# An antibody Fv against a fungal ubiquitin-like domain

The surface covered by this antibody is a set of β-strands, with a short helical turn and a loop alongside, offering a mix of aromatic, aliphatic and charged side chains. It belongs to a ubiquitin-like domain-containing protein from Rhizophagus irregularis. All structures and outcomes here are computed rather than measured, so real binding may differ.

Target sequence: MYLISVPNLPPVFSVHIEASSLYFLYKANVTVDTTIELLLKCFQAHVKDVFDYKFNCAGQDLQSTDTLKNLGLKEGDYIQAVRIPFKLYVKM

Starting Fv: VH: QVQLVQSGAEVKKPGSSVKVSCKAFGGSSTLIIVSWVRQAPGQGLEWMGRILPDDGTTNYAQKFQGRVTLIADKSTNTAYMELSSLRSEDTAVYYCAGVFQLSDDDPELIWGQGTMVTVSS VL: DIQMTQSPSSLSASVGDRVTITCRASQGIYTELAWYQQKPEKAPKSLIYAADILESGVPSRFSGSGSGTDFTLTISSLQPEDFATYYCQQALNLPYTFGGGTKVEIK

The predicted pose of the binder on its target:
């Protein structure tokens, strides 16, 4: 399990970030005001590969402006980190 | 080199419980996720639930909610699945499948050999 | 729950044949899909994860493709040891459901 560094002020709680199809499990300490944008940036900075990711929870894509409060995420909850499929840049 | 070894076959009566163990052997690997999957005779694979050994977080398929309990013992590198209120339709091979952290952050999924549980009068 | 539909449920093939097995998810799962091989009275063996990444030690004749709802496992030239049942599994949303399986038999 990898710990992702997220800049926050206390109080914090932990959520899991799971890339289950890649067999990775991460933990991040967050607050209710942490945005998905910030969390994703911290996740991407930690993951040393060339793929882009998005976050999904319970089958729903999370929006960059969502907060953990707005999503109702609590201690021990998980977020799916899904690899965005490669798309060739289309020069059209 | 990592291996998951499950406890032996069991014959149980309806209404009883069974507890299947799944022990990891080989090197200094770390169990990250342990999933439990069953297969009734002649049937496909059915996902039952999983546990995160680090903090004991569990998730169960709704079908088994209330009857299945997953446990992980980090000190012995062993996971357990307990299924209660057994019925004849619970007759199946029960598999554990573990995700391990191996050298250089290359996690791997390993399956146990399976445990036959027969529920009959 | 996300349902996974495999087709065909069985097929007969000869050594050297190209074999294609399909898996369809009831809703989009991106590339959160795994493939497994199971021989009679044996535990499943992991073949492919993330839709198209081969597990270590899996022969290159196996390949996976697809994203969204439609996925394919291909065996480019079937070998005697490839006669088995193959399962897909989605890994996007709990419970992580399996497809019904595809049995590949000798013709």
């Amino acid at each position: 399990m990898y710990l992702i560094s997220v800049p926050n002020l206390p109080p914090v709680f932990s959520v899991h970030i799971e890339a289950s199809s890649l067999y990775f499990l991460y933990k991040a300490n967050v607050t209710v005001d942490t945005t998905i944008e910030l969390l994703l940036k911290c996740f991407q900075a930690h993951v040393k590969d060339v793929f882009d990711y998005k976050f999904n929870c319970a089958g729903q894509d999370l929006q960059s402006t969502d907060t953990l409060k707005n999503l109702g995420l609590k201690e021990g909850d998980y977020i799916q980190a899904v690899r965005i499929p490669f798309k060739l840049y289309v020069k059209m | 080199q990592v291996q998951l070894v499950q406890s032996g076959a069991e014959v149980k009566k309806p209404g009883s419980s069974v507890k299947v163990s799944c022990k990891a052997f080989g090197g200094s690997s770390t169990l990250i996720i342990v999933s439990w999957v069953r297969q009734a005779p002649g049937q496909g694979l059915e996902w039952m639930g999983r546990i995160l050994p680090d903090d004991g977080t569990t998730n169960y398929a709704q079908k088994f909610q209330g009857r299945v309990t997953l446990i992980a013992d980090k000190s012995t590198n062993t996971a357990y699945m307990e299924l209660s209120s057994l019925r004849s339709e619970d007759t199946a091979v029960y598999y554990c499948a573990g995700v391990f952290q191996l050298s250089d952050d290359d996690p791997e999924l390993i399956w146990g050999q399976g445990t036959m549980v027969t529920v009959s009068s | 729950d996300i349902q996974m539909t495999q087709s065909p449920s069985s097929l007969s093939a000869s050594v050297g044949d190209r074999v294609t097995i399909t898996c369809r998810a009831s809703q989009g799962i991106y590339t959160e899909l795994a493939w497994y091989q199971q021989k009679p009275e044996k535990a499943p063996k992991s073949l492919i994860y993330a839709a198209d990444i081969l597990e270590s030690g899996v022969p290159s004749r196996f390949s996976g493709s697809g994203s969204g709802t439609d996925f394919t496992l291909t065996i480019s030239s079937l070998q005697p040891e490839d006669f088995a049942t193959y399962y897909c599994q989605q890994a996007l949303n709990l419970p992580y459901t399996f497809g019904g399986g595809t049995k590949v038999e000798i013709k």

Numbering runs sequentially along each chain rather than following an antibody scheme. Binder residues are marked VH or VL, and unmarked residues belong to the target.

At the start, VH CDR-H2 faces His16, Glu18, Leu25 and Lys27, while CDR-H3 and VL surround Tyr23. VL also covers Ser21 in the helical turn and reaches across to Lys54, Asp61, Tyr78 and Val82. Each variant is built on and compared with the baseline, the best design so far.

## 1. VH V99Y and P107L

Together, VH V99Y and P107L are predicted to be strongly affinity-reducing. In the baseline, both CDR-H3 residues pack against Tyr23, and VH Pro107 also meets Phe24. The variant has no reliable pose. Added bulk or the loss of proline's backbone constraint could be responsible, but the pair cannot separate them. Neither substitution is kept.

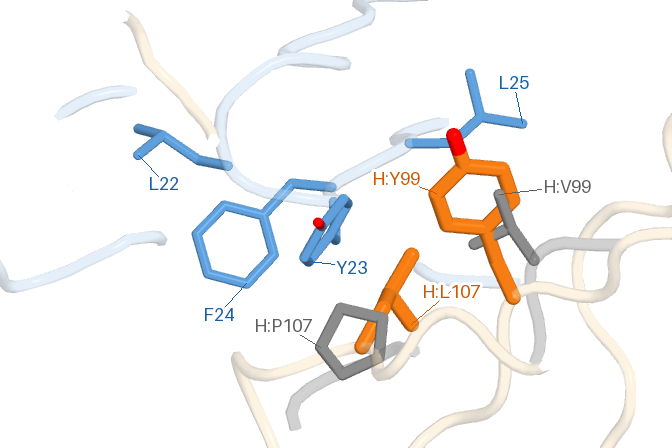
VH V99Y and P107L near target Tyr23 and Phe24, with old side chains gray, new ones orange and target residues blue. In every panel, a dashed line is a polar contact in that particular model; only those that persist from model to model count as bonds in the text.

## 2. VL N93I

The VL N93I change seems to help predicted binding. The CDR-L3 asparagine rests against Ala58, whereas isoleucine extends across Gly59 too. These small loop residues plausibly suit a nonpolar partner better than an amide that must shed water. Nearby, VL Ala91 trades packing on Ser21 for a backbone hydrogen bond, and VL Leu92 leaves Asn56. This becomes the baseline.

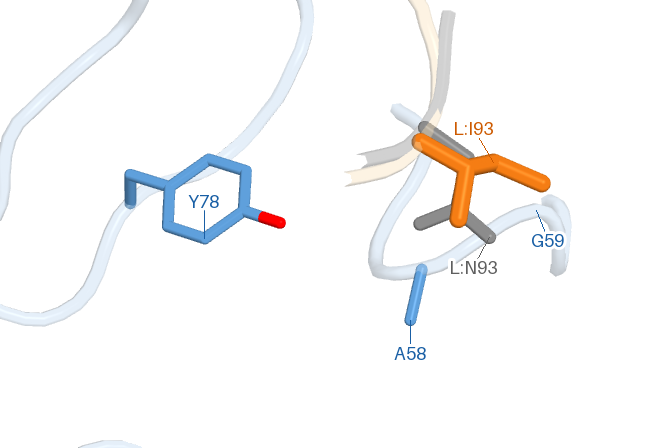
VL N93I with target Ala58, Gly59 and Tyr78.

## 3. VH Q101R

Modelled with the target, the VH Q101R variant is seemingly no different as a binder. The CDR-H3 glutamine both packs against Tyr2 and hydrogen-bonds to it; arginine keeps only the packing. VL contacts around Ser20 and Ser21 also rearrange. The bond to Tyr2 appears dispensable or easily compensated, and glutamine stays.

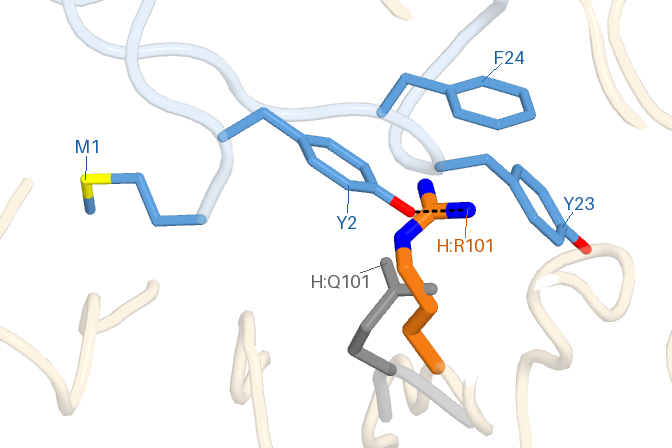
VH Q101R with target Met1, Tyr2, Tyr23 and Phe24.

## 4. VL Y30F

In predicted binding, the VL Y30F variant is severely impaired. This CDR-L1 tyrosine lies against Lys54 and Val82 and hydrogen-bonds to Asp61. Phenylalanine lacks only the hydroxyl, yet the complex no longer settles into a credible arrangement. The missing bond may contribute, although without a pose the size of the loss is unexplained. Tyrosine is retained.

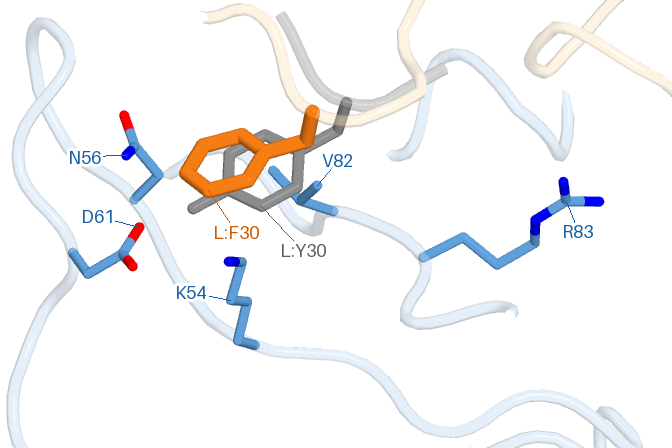
VL Y30F with target Lys54, Asp61 and Val82.

## 5. VL L94Y

Here the model carries VL L94Y, which appears to impair binding. The CDR-L3 leucine packs against Tyr78, while tyrosine instead hydrogen-bonds to Glu18. VL Tyr96 gains contact with Leu22, but VL Glu32 and Ala91 lose hydrogen bonds to Ser21. Accommodating the ring may disturb the fit around the helical turn, and the baseline stands.

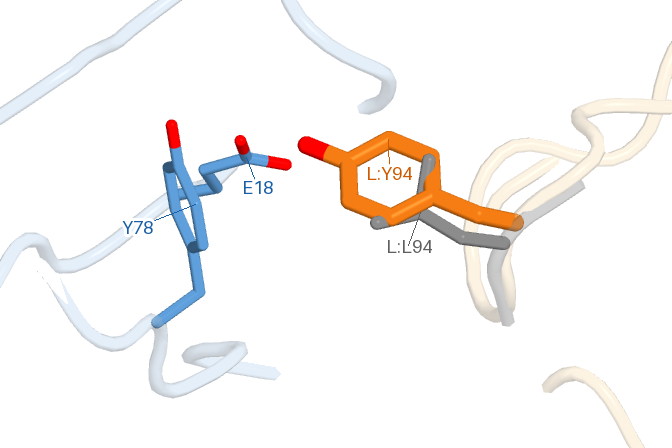
VL L94Y with target Glu18 and Tyr78.

## 6. VL Y49R

VL Y49R is worth a look because it improves predicted binding. In the baseline, this framework tyrosine touches Ser20 and Tyr23. Arginine lies along Ser21, Leu22 and Tyr23, and Ser20 now hydrogen-bonds to VL Tyr96 and the VL Ala91 backbone. VH gives up contacts with Met1, Tyr2 and Phe24.

No salt bridge appears, so I suspect the benefit comes from a long, flexible side chain that lets the turn sit better against VL. The substitution is carried forward.

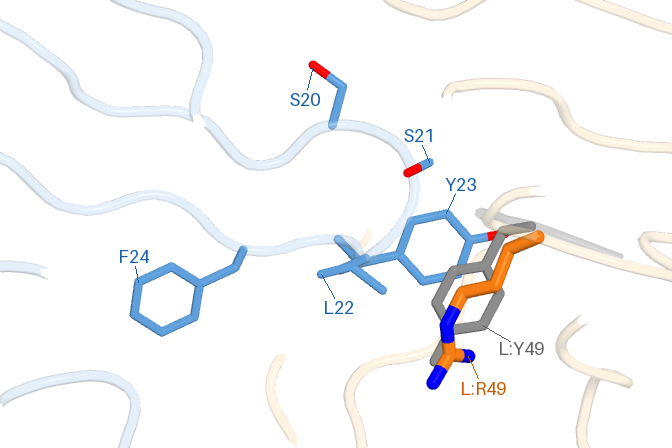
VL Y49R with target Ser20, Ser21, Leu22 and Tyr23.

## 7. VH D54I

VH D54I registers as affinity-reducing in the prediction. By now this CDR-H2 aspartate only grazes Lys27, and isoleucine finds no consistent partner. VH Leu52 and Asp55 lose hold of His16, while VH Asn59 replaces VL Leu94 against Tyr78. The aspartate may support the loop's shape or complement the nearby positive charge, and it stays.

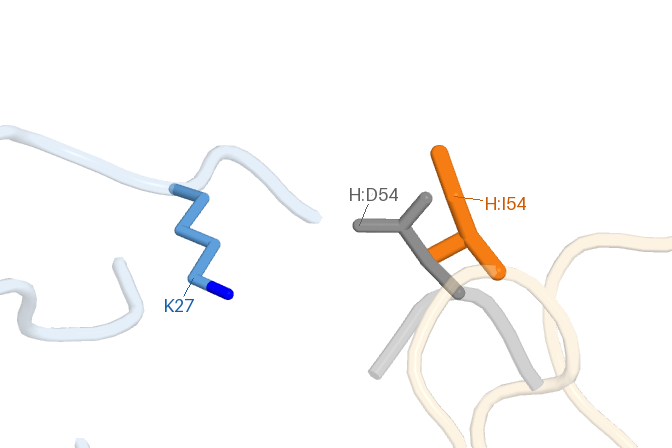
VH D54I with target Lys27.

## 8. VL R49V

The VL R49V change seems to hurt modelled binding. Valine still touches Tyr23 but lacks arginine's reach to Ser21 and Leu22. VL Glu55 also stops packing on Tyr23, and the VL Ala91 backbone bond to Ser20 disappears. This fits the idea that a long side chain helps seat the turn. Arginine remains.

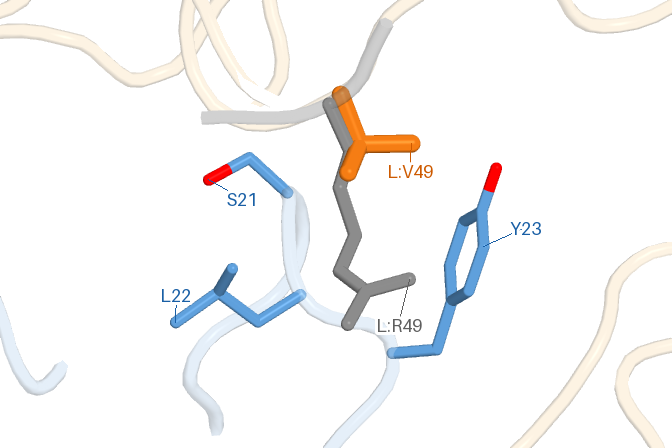
VL R49V with target Ser21, Leu22 and Tyr23.

## 9. VL E55W

The modelled VL E55W variant is seemingly a much weaker binder. The CDR-L2 glutamate packs against Tyr23 and hydrogen-bonds to it, whereas tryptophan only packs. Farther away, the VH Asp55 salt bridge to Lys27 and the VL Tyr96 bond to Ser20 are lost. The bulky indole probably shifts the interface as well as removing a good acceptor. The baseline is unchanged.

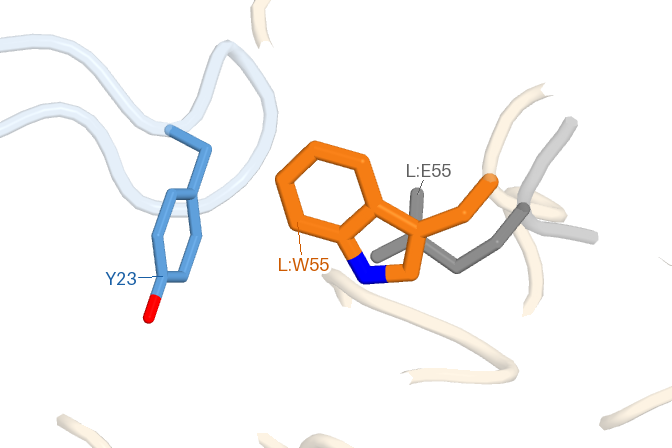
VL E55W with target Tyr23.

## 10. VL I93W

As for binding, the VL I93W variant is predicted to be heavily impaired. Tryptophan keeps isoleucine's contacts with Ala58 and Gly59 and adds Asn56, and VL Thr31 gains a bond to Arg83. However, packing is lost at His16, Tyr78 and Val82. The ring may be too large to cover this loop without displacing the rest of the Fv, so isoleucine stays.

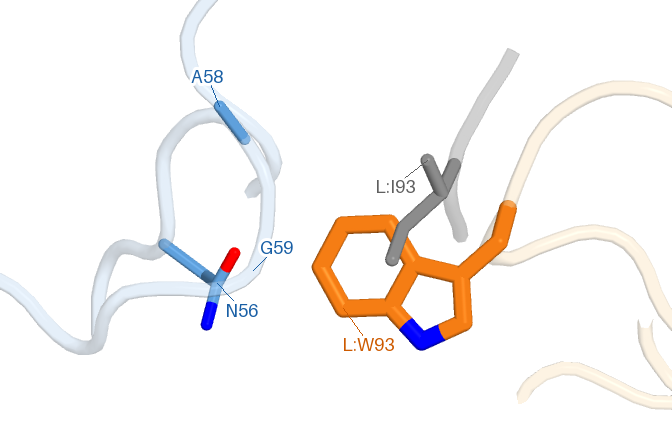
VL I93W with target Asn56, Ala58 and Gly59.

## 11. VL L94Q

The substitution modelled here is VL L94Q, and it appears to leave binding unaffected. Glutamine preserves leucine's packing on Tyr78 and adds a backbone hydrogen bond to it. The VL Leu92 backbone gains a bond to Gln80, while that of VL Ala50 loses one to Arg83. Given the tyrosine result, size may matter more here than polarity. Leucine is kept.

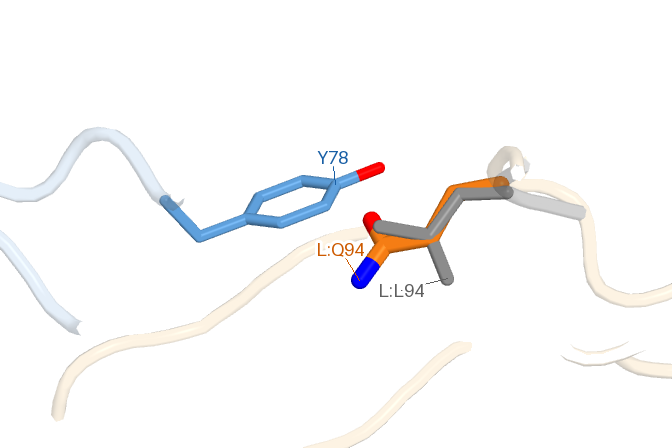
VL L94Q with target Tyr78.

## 12. VL Y30W

VL Y30W deserves a look because it weakens predicted binding. Like tyrosine, tryptophan packs on Lys54 and Val82 and bonds to Asp61, and it even reaches Pro85. The contacts do not explain the decline, though a larger ring with a differently placed donor may fit less comfortably. The baseline holds.

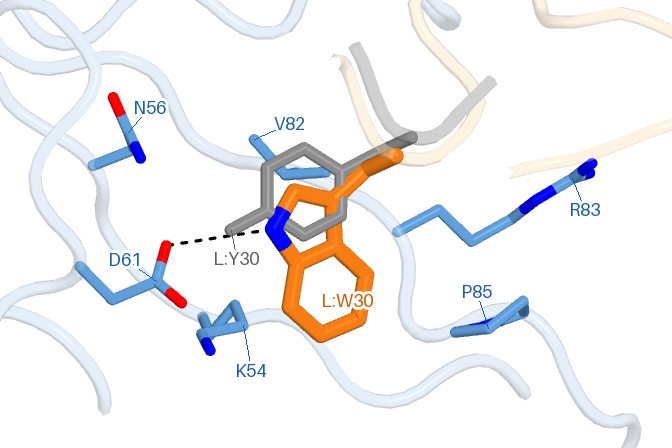
VL Y30W with target Lys54, Asp61, Val82 and Pro85.

## 13. VL Y30L

The computed verdict on VL Y30L is affinity-reducing. Leucine keeps the packing on Lys54 and Val82 and adds Asn56, but cannot bond to Asp61. It fares better than phenylalanine, which also lacks a donor, so that bond cannot be the whole story. Tyrosine's particular combination of shape and hydroxyl seems preferred, and it stays.

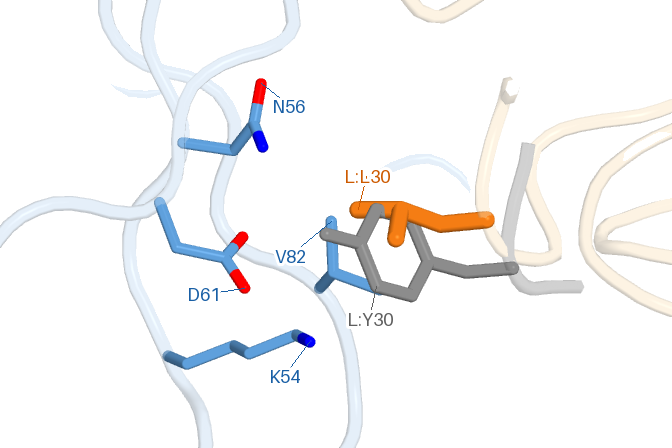
VL Y30L with target Lys54, Asn56, Asp61 and Val82.

## 14. VL L33F and D52S

Combining VL L33F and D52S seems to do nothing to predicted binding. Leucine or phenylalanine at VL position 33 merely brushes Ser21. Serine removes the VL Asp52 salt bridge to Arg83, and the VL Ala50 backbone bond to that arginine goes too. Unless the substitutions offset each other, Arg83 contributes little. Neither is adopted.

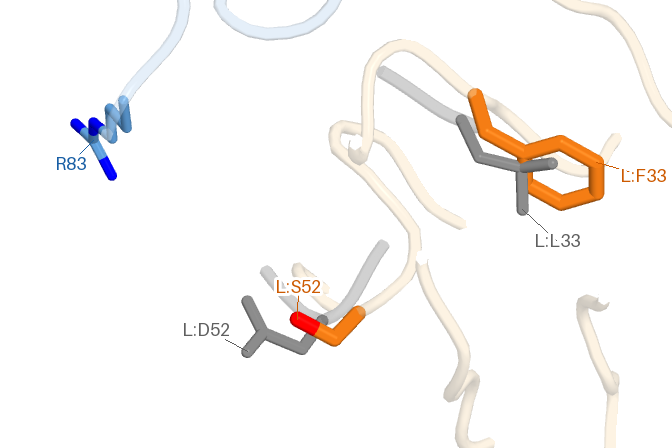
VL L33F and D52S with target Arg83.

## 15. VH L52F

In the modelled complex, the VH L52F variant is seemingly a weaker binder. The CDR-H2 leucine packs against His16 and Leu25; phenylalanine keeps Leu25 but exchanges His16 for Tyr78. Nothing else changes appreciably, so the rigid ring may simply fit poorly against these strands. The baseline keeps leucine.

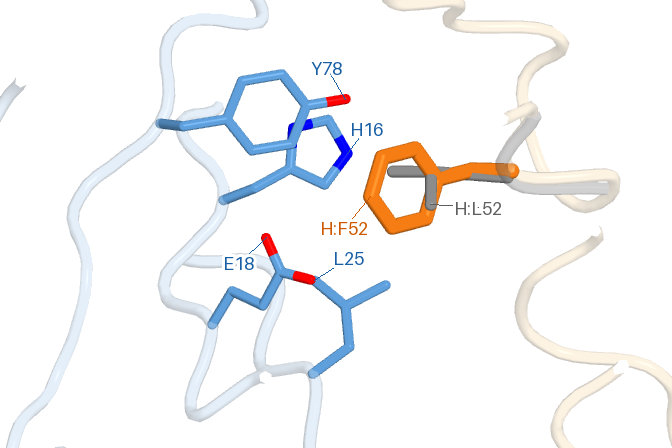
VH L52F with target His16, Leu25 and Tyr78.

## 16. VH I32L

Binding-wise, the VH I32L variant is predicted to be essentially unchanged. The CDR-H1 isoleucine packs against Leu25, while leucine makes only glancing contact with Leu25 and Tyr23. The VL Ala50 bond to Arg83 again disappears without evident cost. Either aliphatic shape seems acceptable, and isoleucine remains.

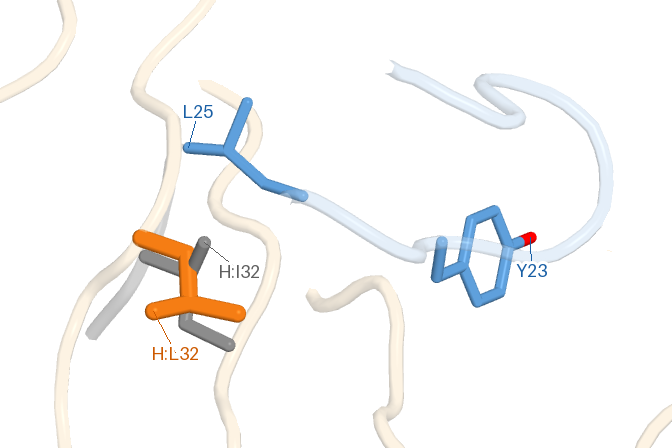
VH I32L with target Tyr23 and Leu25.

## 17. VH R50S and P107L

This model pairs VH R50S with P107L, and they appear to impair binding. Serine abolishes the VH Arg50 salt bridge to Glu18. Leucine keeps proline's contact with Tyr23 and adds Phe24, while VH Thr57 replaces VL Leu94 against Tyr78. The lost charge pair is a plausible cause, but P107L is never tested alone and could share the blame. Both are discarded.

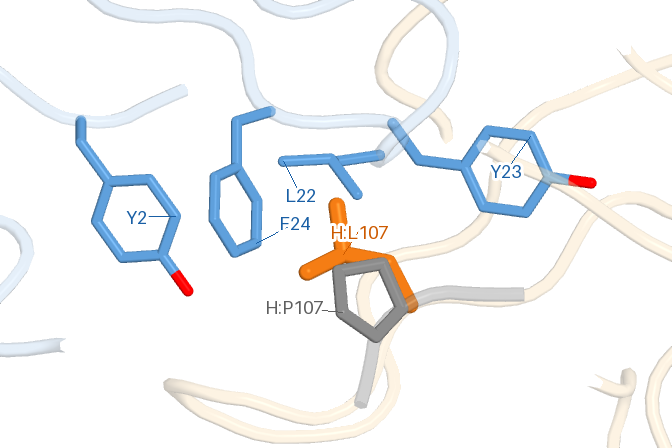
VH P107L with target Leu22, Tyr23 and Phe24.

## 18. VH L52V and T57S

VH L52V with T57S merits a look because the pair improves predicted binding. Valine keeps leucine's contact with Leu25 and relinquishes His16. The threonine only skims His16 and Gly76, whereas serine hydrogen-bonds to Tyr78, from which VL Leu94 withdraws.

Smaller side chains may let CDR-H2 settle against the strands, consistent with the poor showing of phenylalanine at VH position 52. Neither substitution can be credited alone, and both are carried forward.

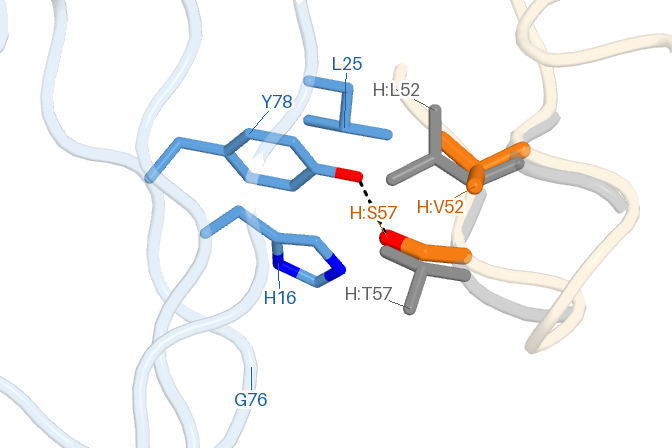
VH L52V and T57S with target His16, Leu25, Gly76 and Tyr78.

## The resulting design

The best design overall carries VH L52V and T57S with VL Y49R and N93I. It is predicted to bind far better than the starting Fv, with moderate confidence in the modelled interface.

Final sequence: VH: QVQLVQSGAEVKKPGSSVKVSCKAFGGSSTLIIVSWVRQAPGQGLEWMGRIVPDDGSTNYAQKFQGRVTLIADKSTNTAYMELSSLRSEDTAVYYCAGVFQLSDDDPELIWGQGTMVTVSS VL: DIQMTQSPSSLSASVGDRVTITCRASQGIYTELAWYQQKPEKAPKSLIRAADILESGVPSRFSGSGSGTDFTLTISSLQPEDFATYYCQQALILPYTFGGGTKVEIK

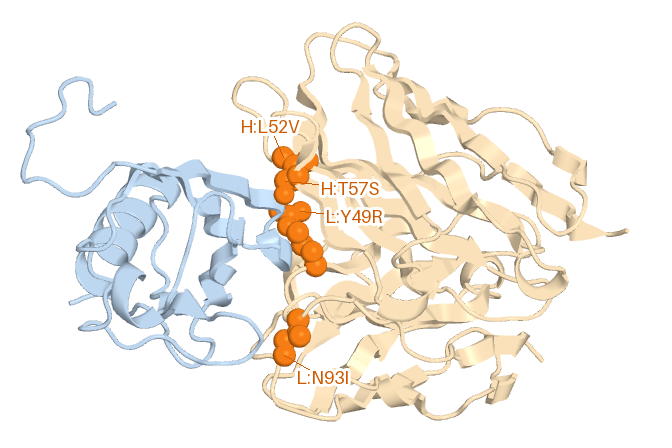
The whole final complex, with the target pale blue, the binder pale orange and side chains that differ from the start as orange spheres.

## What this target wants

The predictions favor a close fit around the turn from Ser20 to Tyr23. Long, flexible VL Arg49 lies along it, while VL Glu32, Tyr96 and the Ala91 backbone hydrogen-bond to its serines. Tyr23 is cradled by nonpolar VH Val99, Pro107 and Leu109, with VL Glu55 supplying an acceptor.

On the VL flank, the models prefer tyrosine at position 30, spanning Lys54, Val82 and Asp61, and a medium-sized aliphatic residue at 93, over Ala58 and Gly59. On the VH side, they favor aliphatic residues against Leu25 and the compact pairing of VH Val52 and Ser57, the latter bonding to Tyr78. They also support keeping CDR-H2's charges, with VH Arg50 facing Glu18 and VH Asp54 and Asp55 near Lys27. Bonds to Tyr2 and Arg83 look less important.

The main thing to avoid is excess aromatic bulk, particularly tryptophan at VL 55 or 93, but also tyrosine at VL 94 and phenylalanine at VH 52. In these predictions, a larger side chain often gains a local contact while the design as a whole loses ground.